# Design review: a minibinder against a Bacteroidales histidine phosphatase family protein

The target was a histidine phosphatase family protein from Bacteroidales. Its site combined an exposed strand near the C-terminus, a neighbouring helix with both nonpolar and charged side chains, and the surrounding loops.

Target sequence: MIQTTHLILTRHGETLENRQGIMQGHMPGTLSPLGIQQARDLADRLKEEKMDAIVCSDLARSYDTAKIVGDSRGLEPRPVALLREIDWGKYAGGKLAAIDWTRLPEGCETLENLMGRARKFMAWVCKEYPGRQVLVVGHGAIDRAILACWEGKTAMEMAEMPIMQNTSFIRLNLKIGYDTRTWG

Starting binder, 72 residues: MILIRDDHFDVLIDVGPDDRNILFVKVVDTDMPESDIQDVIVRKAKAQGVTLRKSQLFVFAKEDFDRLDELE

Backbone model:
Amino acid sequence: MIQTTHLILTRHGETLENRQGIMQGHMPGTLSPLGIQQARDLADRLKEEKMDAIVCSDLARSYDTAKIVGDSRGLEPRPVALLREIDWGKYAGGKLAAIDWTRLPEGCETLENLMGRARKFMAWVCKEYPGRQVLVVGHGAIDRAILACWEGKTAMEMAEMPIMQNTSFIRLNLKIGYDTRTWG
Amino acid sequence: MILIRDDHFDVLIDVGPDDRNILFVKVVDTDMPESDIQDVIVRKAKAQGVTLRKSQLFVFAKEDFDRLDELE
């Protein structure tokens, strides 16, 4: 039986680091007062949705957003390292400059690696939550990579996609084909 | 739904009405590269009147798929 995993893909709430123009990468991040309110508003907007699980990254800004939504539903967020933001390497903590997504600095995670992690995450969520609806609280770049994979885009096409607004969301359906020789 | 038969794998794929679905394909007991498996699926789906994009097919060996639990 083919099962569909339904994702509600969102981005964590605004952080103080976002307001300061800081490249966060693998830093934990701190939700701003607006970020906290965004998470509360997200919880309210989703209150009528079936929600079987909440998945987030293991970075504080993602977990804290997911926790606010989860508390209203009695759901504990499940942190997953595959959902981490793009790794800025030594540039994390620096001021945001005009980013040329087509030429990321040496030492940063490549767009190809980012999309590879997105593929693994999507496979993982299908394996863990067959037939379920899951809220996924990600980050700007990793969410864009997931959408690019879902739309069948290349890394260069991903580089041109807009970054999702904090706590906006989109719905994705993921399906699995099965090797029928292993069922019988 | 369509069945793709090959000497190395048989896969059942739900093509559904939403053409933006990602189709994960789990394959066991083969050493074919992902790209070759994708090519076979696209070609044989087209022969059945179904157009698939190679990029929407994520092919995993059973061993690699089972190891996803170790990524936590």

All structures and binding effects described here were predicted by computer, and none was measured in a laboratory. Every mutation was made in the binder, and each mutant was built on and compared with the running best.

## The second helix and third strand

F65K changed a phenylalanine in the binder's second helix that lay against target K127 and I176 and shared a backbone hydrogen bond with K127. For this mutant, predicted binding deteriorated. No reliable bound arrangement emerged, plausibly because lysine removed a nonpolar contact and put a positive charge beside K127.

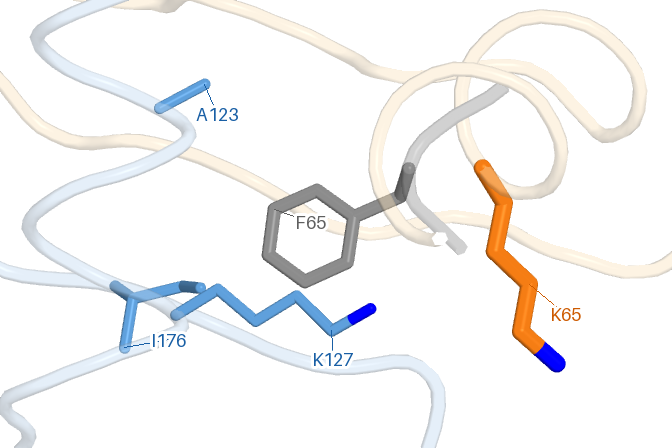
F65K, with the old side chain in gray, the new one in orange and target A123, K127 and I176 in blue. Each close-up shows one of several predicted models, with close polar atoms joined by dashes; some don't hold up in repeat predictions, and the text doesn't count them.

V28A shortened a third-strand valine that had a backbone hydrogen bond to target D179. Once it was introduced, the modelled binder was neither appreciably tighter nor weaker. Alanine kept the bond, which apparently did not need the larger side chain.

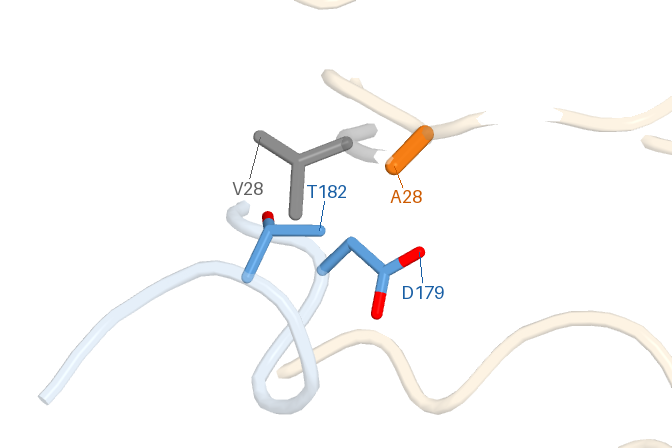
V28A beside target D179 and T182.

I22T altered the loop before the third strand, where isoleucine touched target M122, W150 and L174 and paired its backbone with K175. Swapping in threonine left a far stronger predicted binder, and it became the running best. T22 lay along target N173, L174 and K175, while binder L23 took over the M122 contact and paired with the N173 backbone. Among other changes, binder L12 lost its pairing with target Y178. The polar threonine probably favored leaving the nonpolar patch, letting the strand settle into a different alignment.

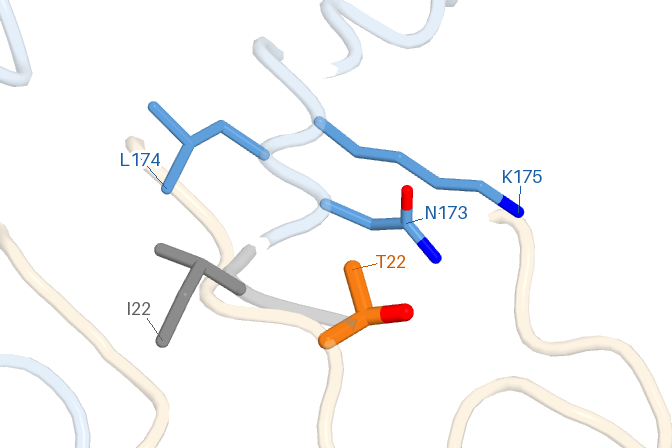
I22T with target N173, L174 and K175, the old binder laid onto the new pose.

V25A trimmed a third-strand valine that now rested on target I176 and paired with the backbones of K175 and G177. It appeared detrimental to computed binding. Alanine only grazed G177, and the pairing was gone, suggesting that valine's bulk and preference for strands held this segment in place.

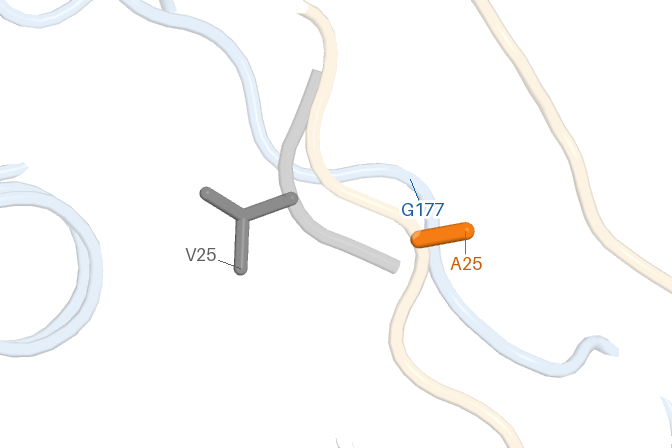
V25A near target G177, the old binder laid onto the new pose.

F24Y added a hydroxyl to the adjacent ring, which leaned on target K175. Of the running best and this mutant, the better predicted binder was the running best. Tyrosine still met K175, but binder N21 lost contact with target W150. The local contacts offered no clear explanation.

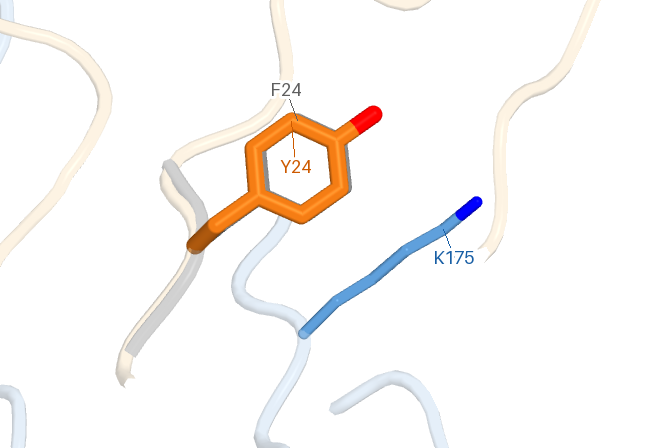
F24Y against target K175.

## The outer loops and the helices

H8E placed an acid in a binder loop, where histidine had a backbone hydrogen bond to target R181. For this mutant, modelled binding persisted essentially unchanged. The bond remained and no salt bridge formed, so the nearby arginine seemingly offered the new charge little.

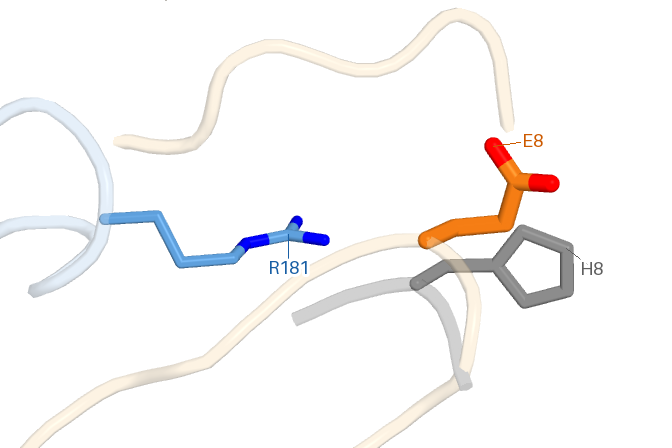
H8E beside target R181.

F65D replaced the second-helix phenylalanine, now nestled among target A123, K127, I176 and Y178. Once aspartate was introduced, the design became a far weaker binder in the prediction. As with lysine, it could not be placed reliably on the target. Both charges fared poorly, which pointed to the loss of nonpolar packing between the target's helix and strand as the shared cause.

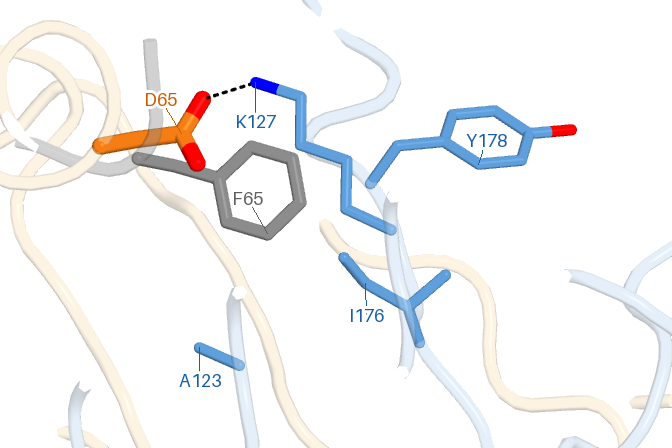
F65D with target A123, K127, I176 and Y178.

E72V changed the binder's last residue, whose backbone was hydrogen bonded to those of target A81 and L82. Swapping in valine gave a stronger computed binder, and the mutation was carried forward with I22T. V72 settled against target V80 and W124, and binder D69 gained a hydrogen bond to W124. A nonpolar side chain probably suited this patch better than a carboxylate.

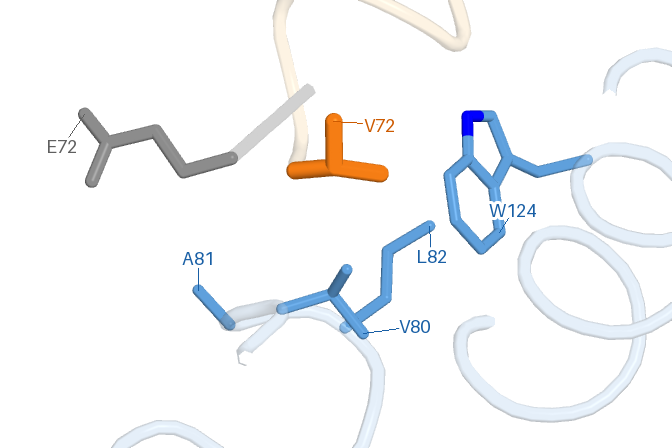
E72V among target V80, A81, L82 and W124.

E34V removed a first-helix glutamate that formed a salt bridge with target R119. It appeared harmful to predicted binding. Valine found no lasting contact, and binder N21 lost a backbone hydrogen bond to target W150. The missing charge pair was the likeliest cause: the same substitution that suited position 72 here removed an acid with a positive partner.

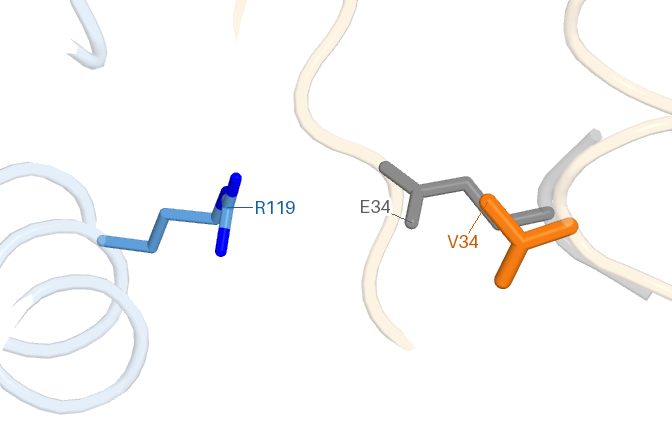
E34V near target R119.

## Along the target's C-terminal strand and tail

V11I enlarged a second-strand valine that only brushed target Y178 and D179. Between this mutant and the running best, neither was clearly the better predicted binder. Isoleucine made fuller contact with Y178, apparently too small a gain to matter, and V11 stayed.

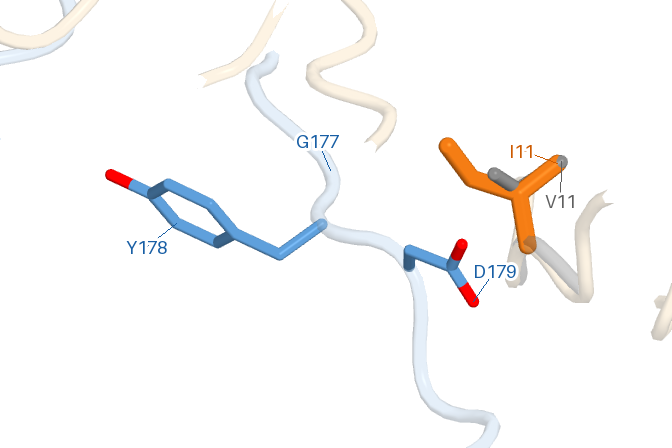
V11I alongside target G177, Y178 and D179.

D66M replaced a second-helix aspartate that had a backbone hydrogen bond to target K127. Binding of this mutant was expected to remain about the same. Methionine reached target W183 and binder L23 met W150, but positions 65 and 66 lost their hydrogen bonds to K127. Gains and losses may have cancelled.

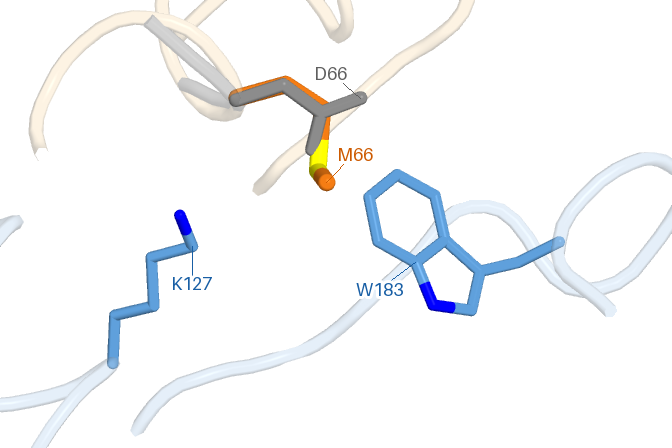
D66M with target K127 and W183.

V28Y put a large ring on the third strand, where valine by now only skimmed target D179. With tyrosine introduced, the modelled binder became far weaker. Y28 made a backbone hydrogen bond to D179, and binder L12 paired with target Y178 again. However, binder V27 lost its pairing with target G177 and its contact with Y178, and binder T22 left target L174. Since alanine had been tolerated, albeit in the earlier alignment, excess bulk probably disturbed the strand.

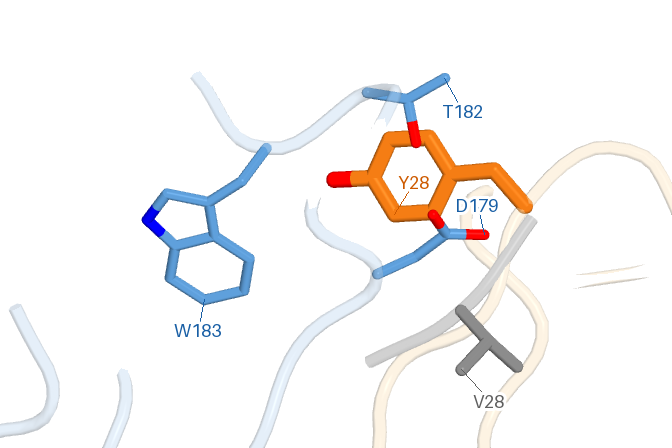
V28Y near target D179, T182 and W183.

## The binder's sheet and its C-terminal tip

F58M exchanged a fourth-strand ring that sat against target R119, M122 and C149. Swapping in methionine strengthened predicted binding, making this mutant the running best. M58 kept R119 and C149 but gave up M122, while binder L23 gained contact with target W150. The slimmer, flexible side chain may have let the neighbouring leucine seat better.

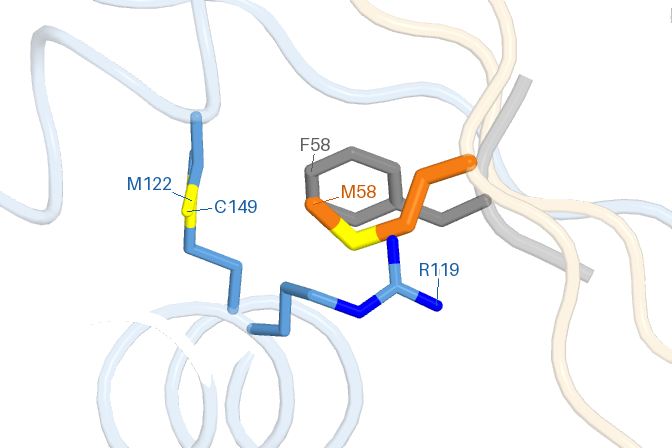
F58M against target R119, M122 and C149.

D10N neutralized a second-strand aspartate that touched target R181 and had backbone hydrogen bonds with D179 and T180. It appeared inconsequential for computed binding. Asparagine preserved these contacts and added a bond to T180, while binder M58 slipped off target C149. The position seemed to depend more on backbone geometry than on charge.

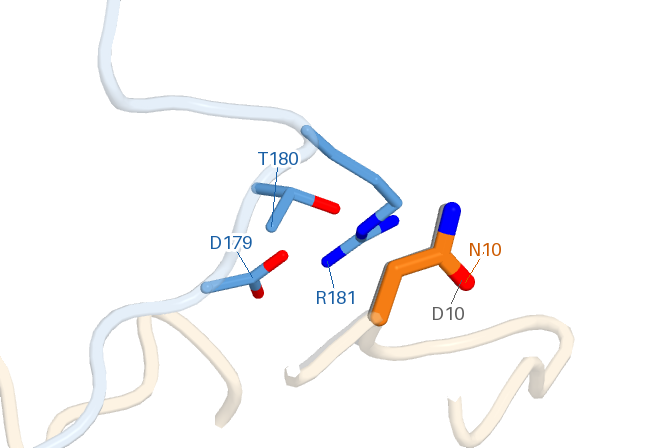
D10N beside target D179, T180 and R181.

L23Y enlarged the third-strand leucine that lay among target M122, W150 and L174 and paired with N173 and K175. Of the two designs, the running best was predicted to bind better. Tyrosine kept those contacts and hydrogen bonded to the target C149 backbone, but binder M58 lost C149 and binder N21 lost its bond to W150. The ring probably crowded its neighbours at a cost greater than its own gains.

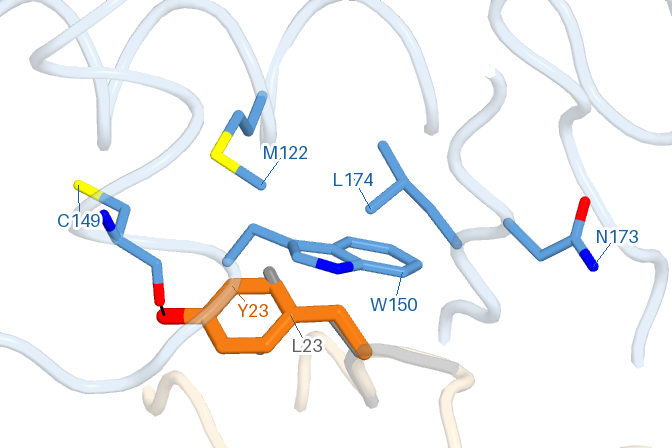
L23Y among target M122, C149, W150, N173 and L174.

V72Y replaced the terminal valine, then in contact with target V80, L82 and W124. For this mutant, modelled binding worsened. Tyrosine retained V80 and W124 but not L82, and binder D69 lost its hydrogen bond to W124. Taken with the earlier glutamate, this suggested a patch suited to a compact nonpolar side chain.

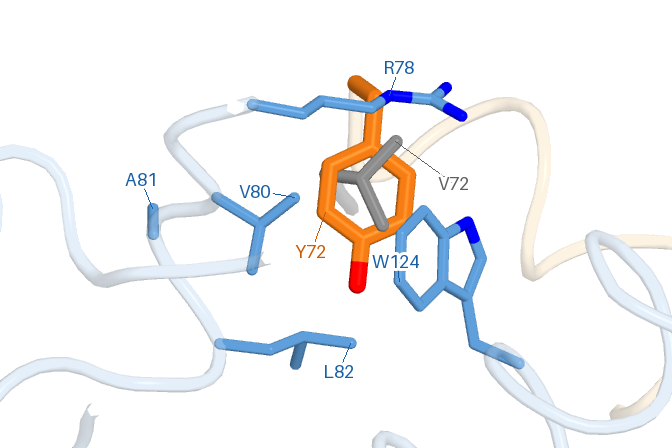
V72Y with target R78, V80, A81, L82 and W124.

F60W widened a fourth-strand ring resting on target R119, K120 and A123. Once it was introduced, predicted binding was neither notably tighter nor weaker. Tryptophan covered the same residues, binder M58 traded target C149 for M122, and binder V27 and K62 parted from target W183. The helix surface seemed to accept a larger ring without rewarding it.

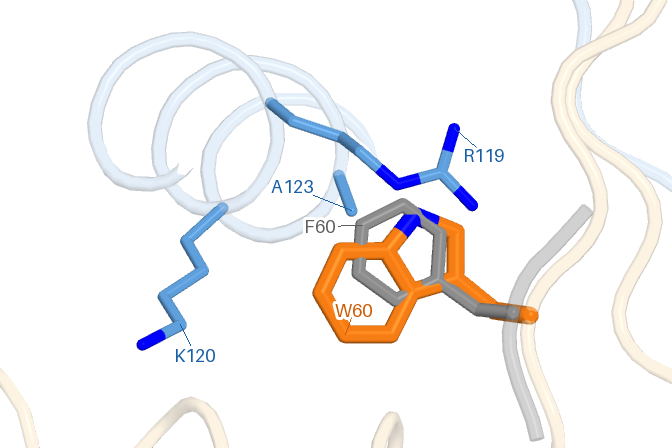
F60W against target R119, K120 and A123.

K26V changed a third-strand lysine that lay against target G177. Swapping in valine left a stronger predicted binder, and the mutation was kept. V26 itself hardly reached G177, but binder V11 met target Y178, binder L12 paired with the Y178 backbone, and binder V25 reached target C126. Binder V27 lost contact with target I176 and Y178, as did M58 with C149. The benefit was probably indirect, with the β-branched valine favoring a strand shape that fitted the target.

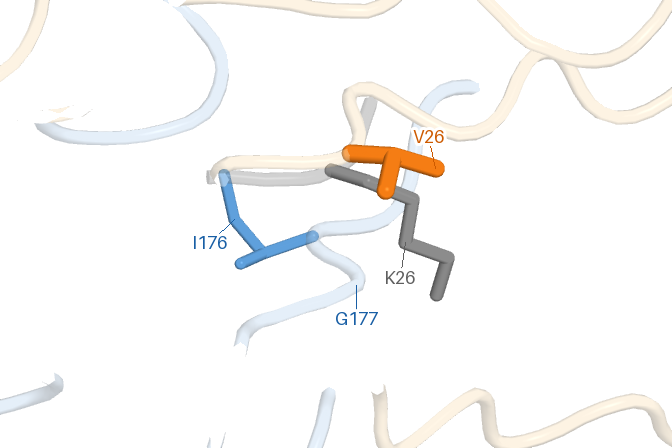
K26V beside target I176 and G177.

## The interface as a whole

The best design overall was I22T+K26V+F58M+E72V, which was predicted to bind far better than the start, with a confidently modelled interface.

Final sequence: MILIRDDHFDVLIDVGPDDRNTLFVVVVDTDMPESDIQDVIVRKAKAQGVTLRKSQLMVFAKEDFDRLDELV

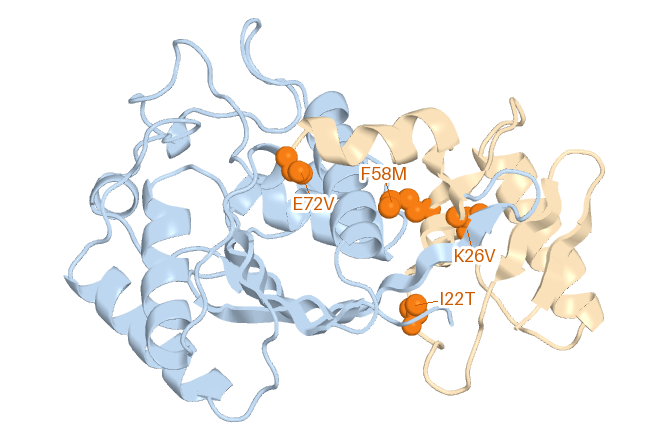
The final complex, with the target in pale blue, the binder in pale orange and the side chains that differ from the start as orange spheres.

The predictions favored a binder that paired its backbone with the target from N173 to T180, through binder L23, V25 and V27 on the third strand and D10 and L12 on the second. Along that stretch they preferred a small polar threonine at 22, leucine at 23 against target M122, W150 and L174, and strand-forming valines at 25 and 26.

Around the target's helix, they favored a nonpolar ring at binder position 65, an acid at 34 facing target R119, a flexible methionine at 58, and a compact valine at 72 against target V80 and W124. Either phenylalanine or tryptophan served at 60, and the mutations tried at 8, 10, 11 and 66 made little difference.

The changes to avoid, according to the predictions, were either charge at binder position 65, loss of the salt bridge at 34, a shorter side chain at 25, and tyrosine at 23, 24, 28 or 72. An added contact at the mutated residue was a poor guide by itself, because the predicted outcome often seemed to depend on how its neighbours sat against the target.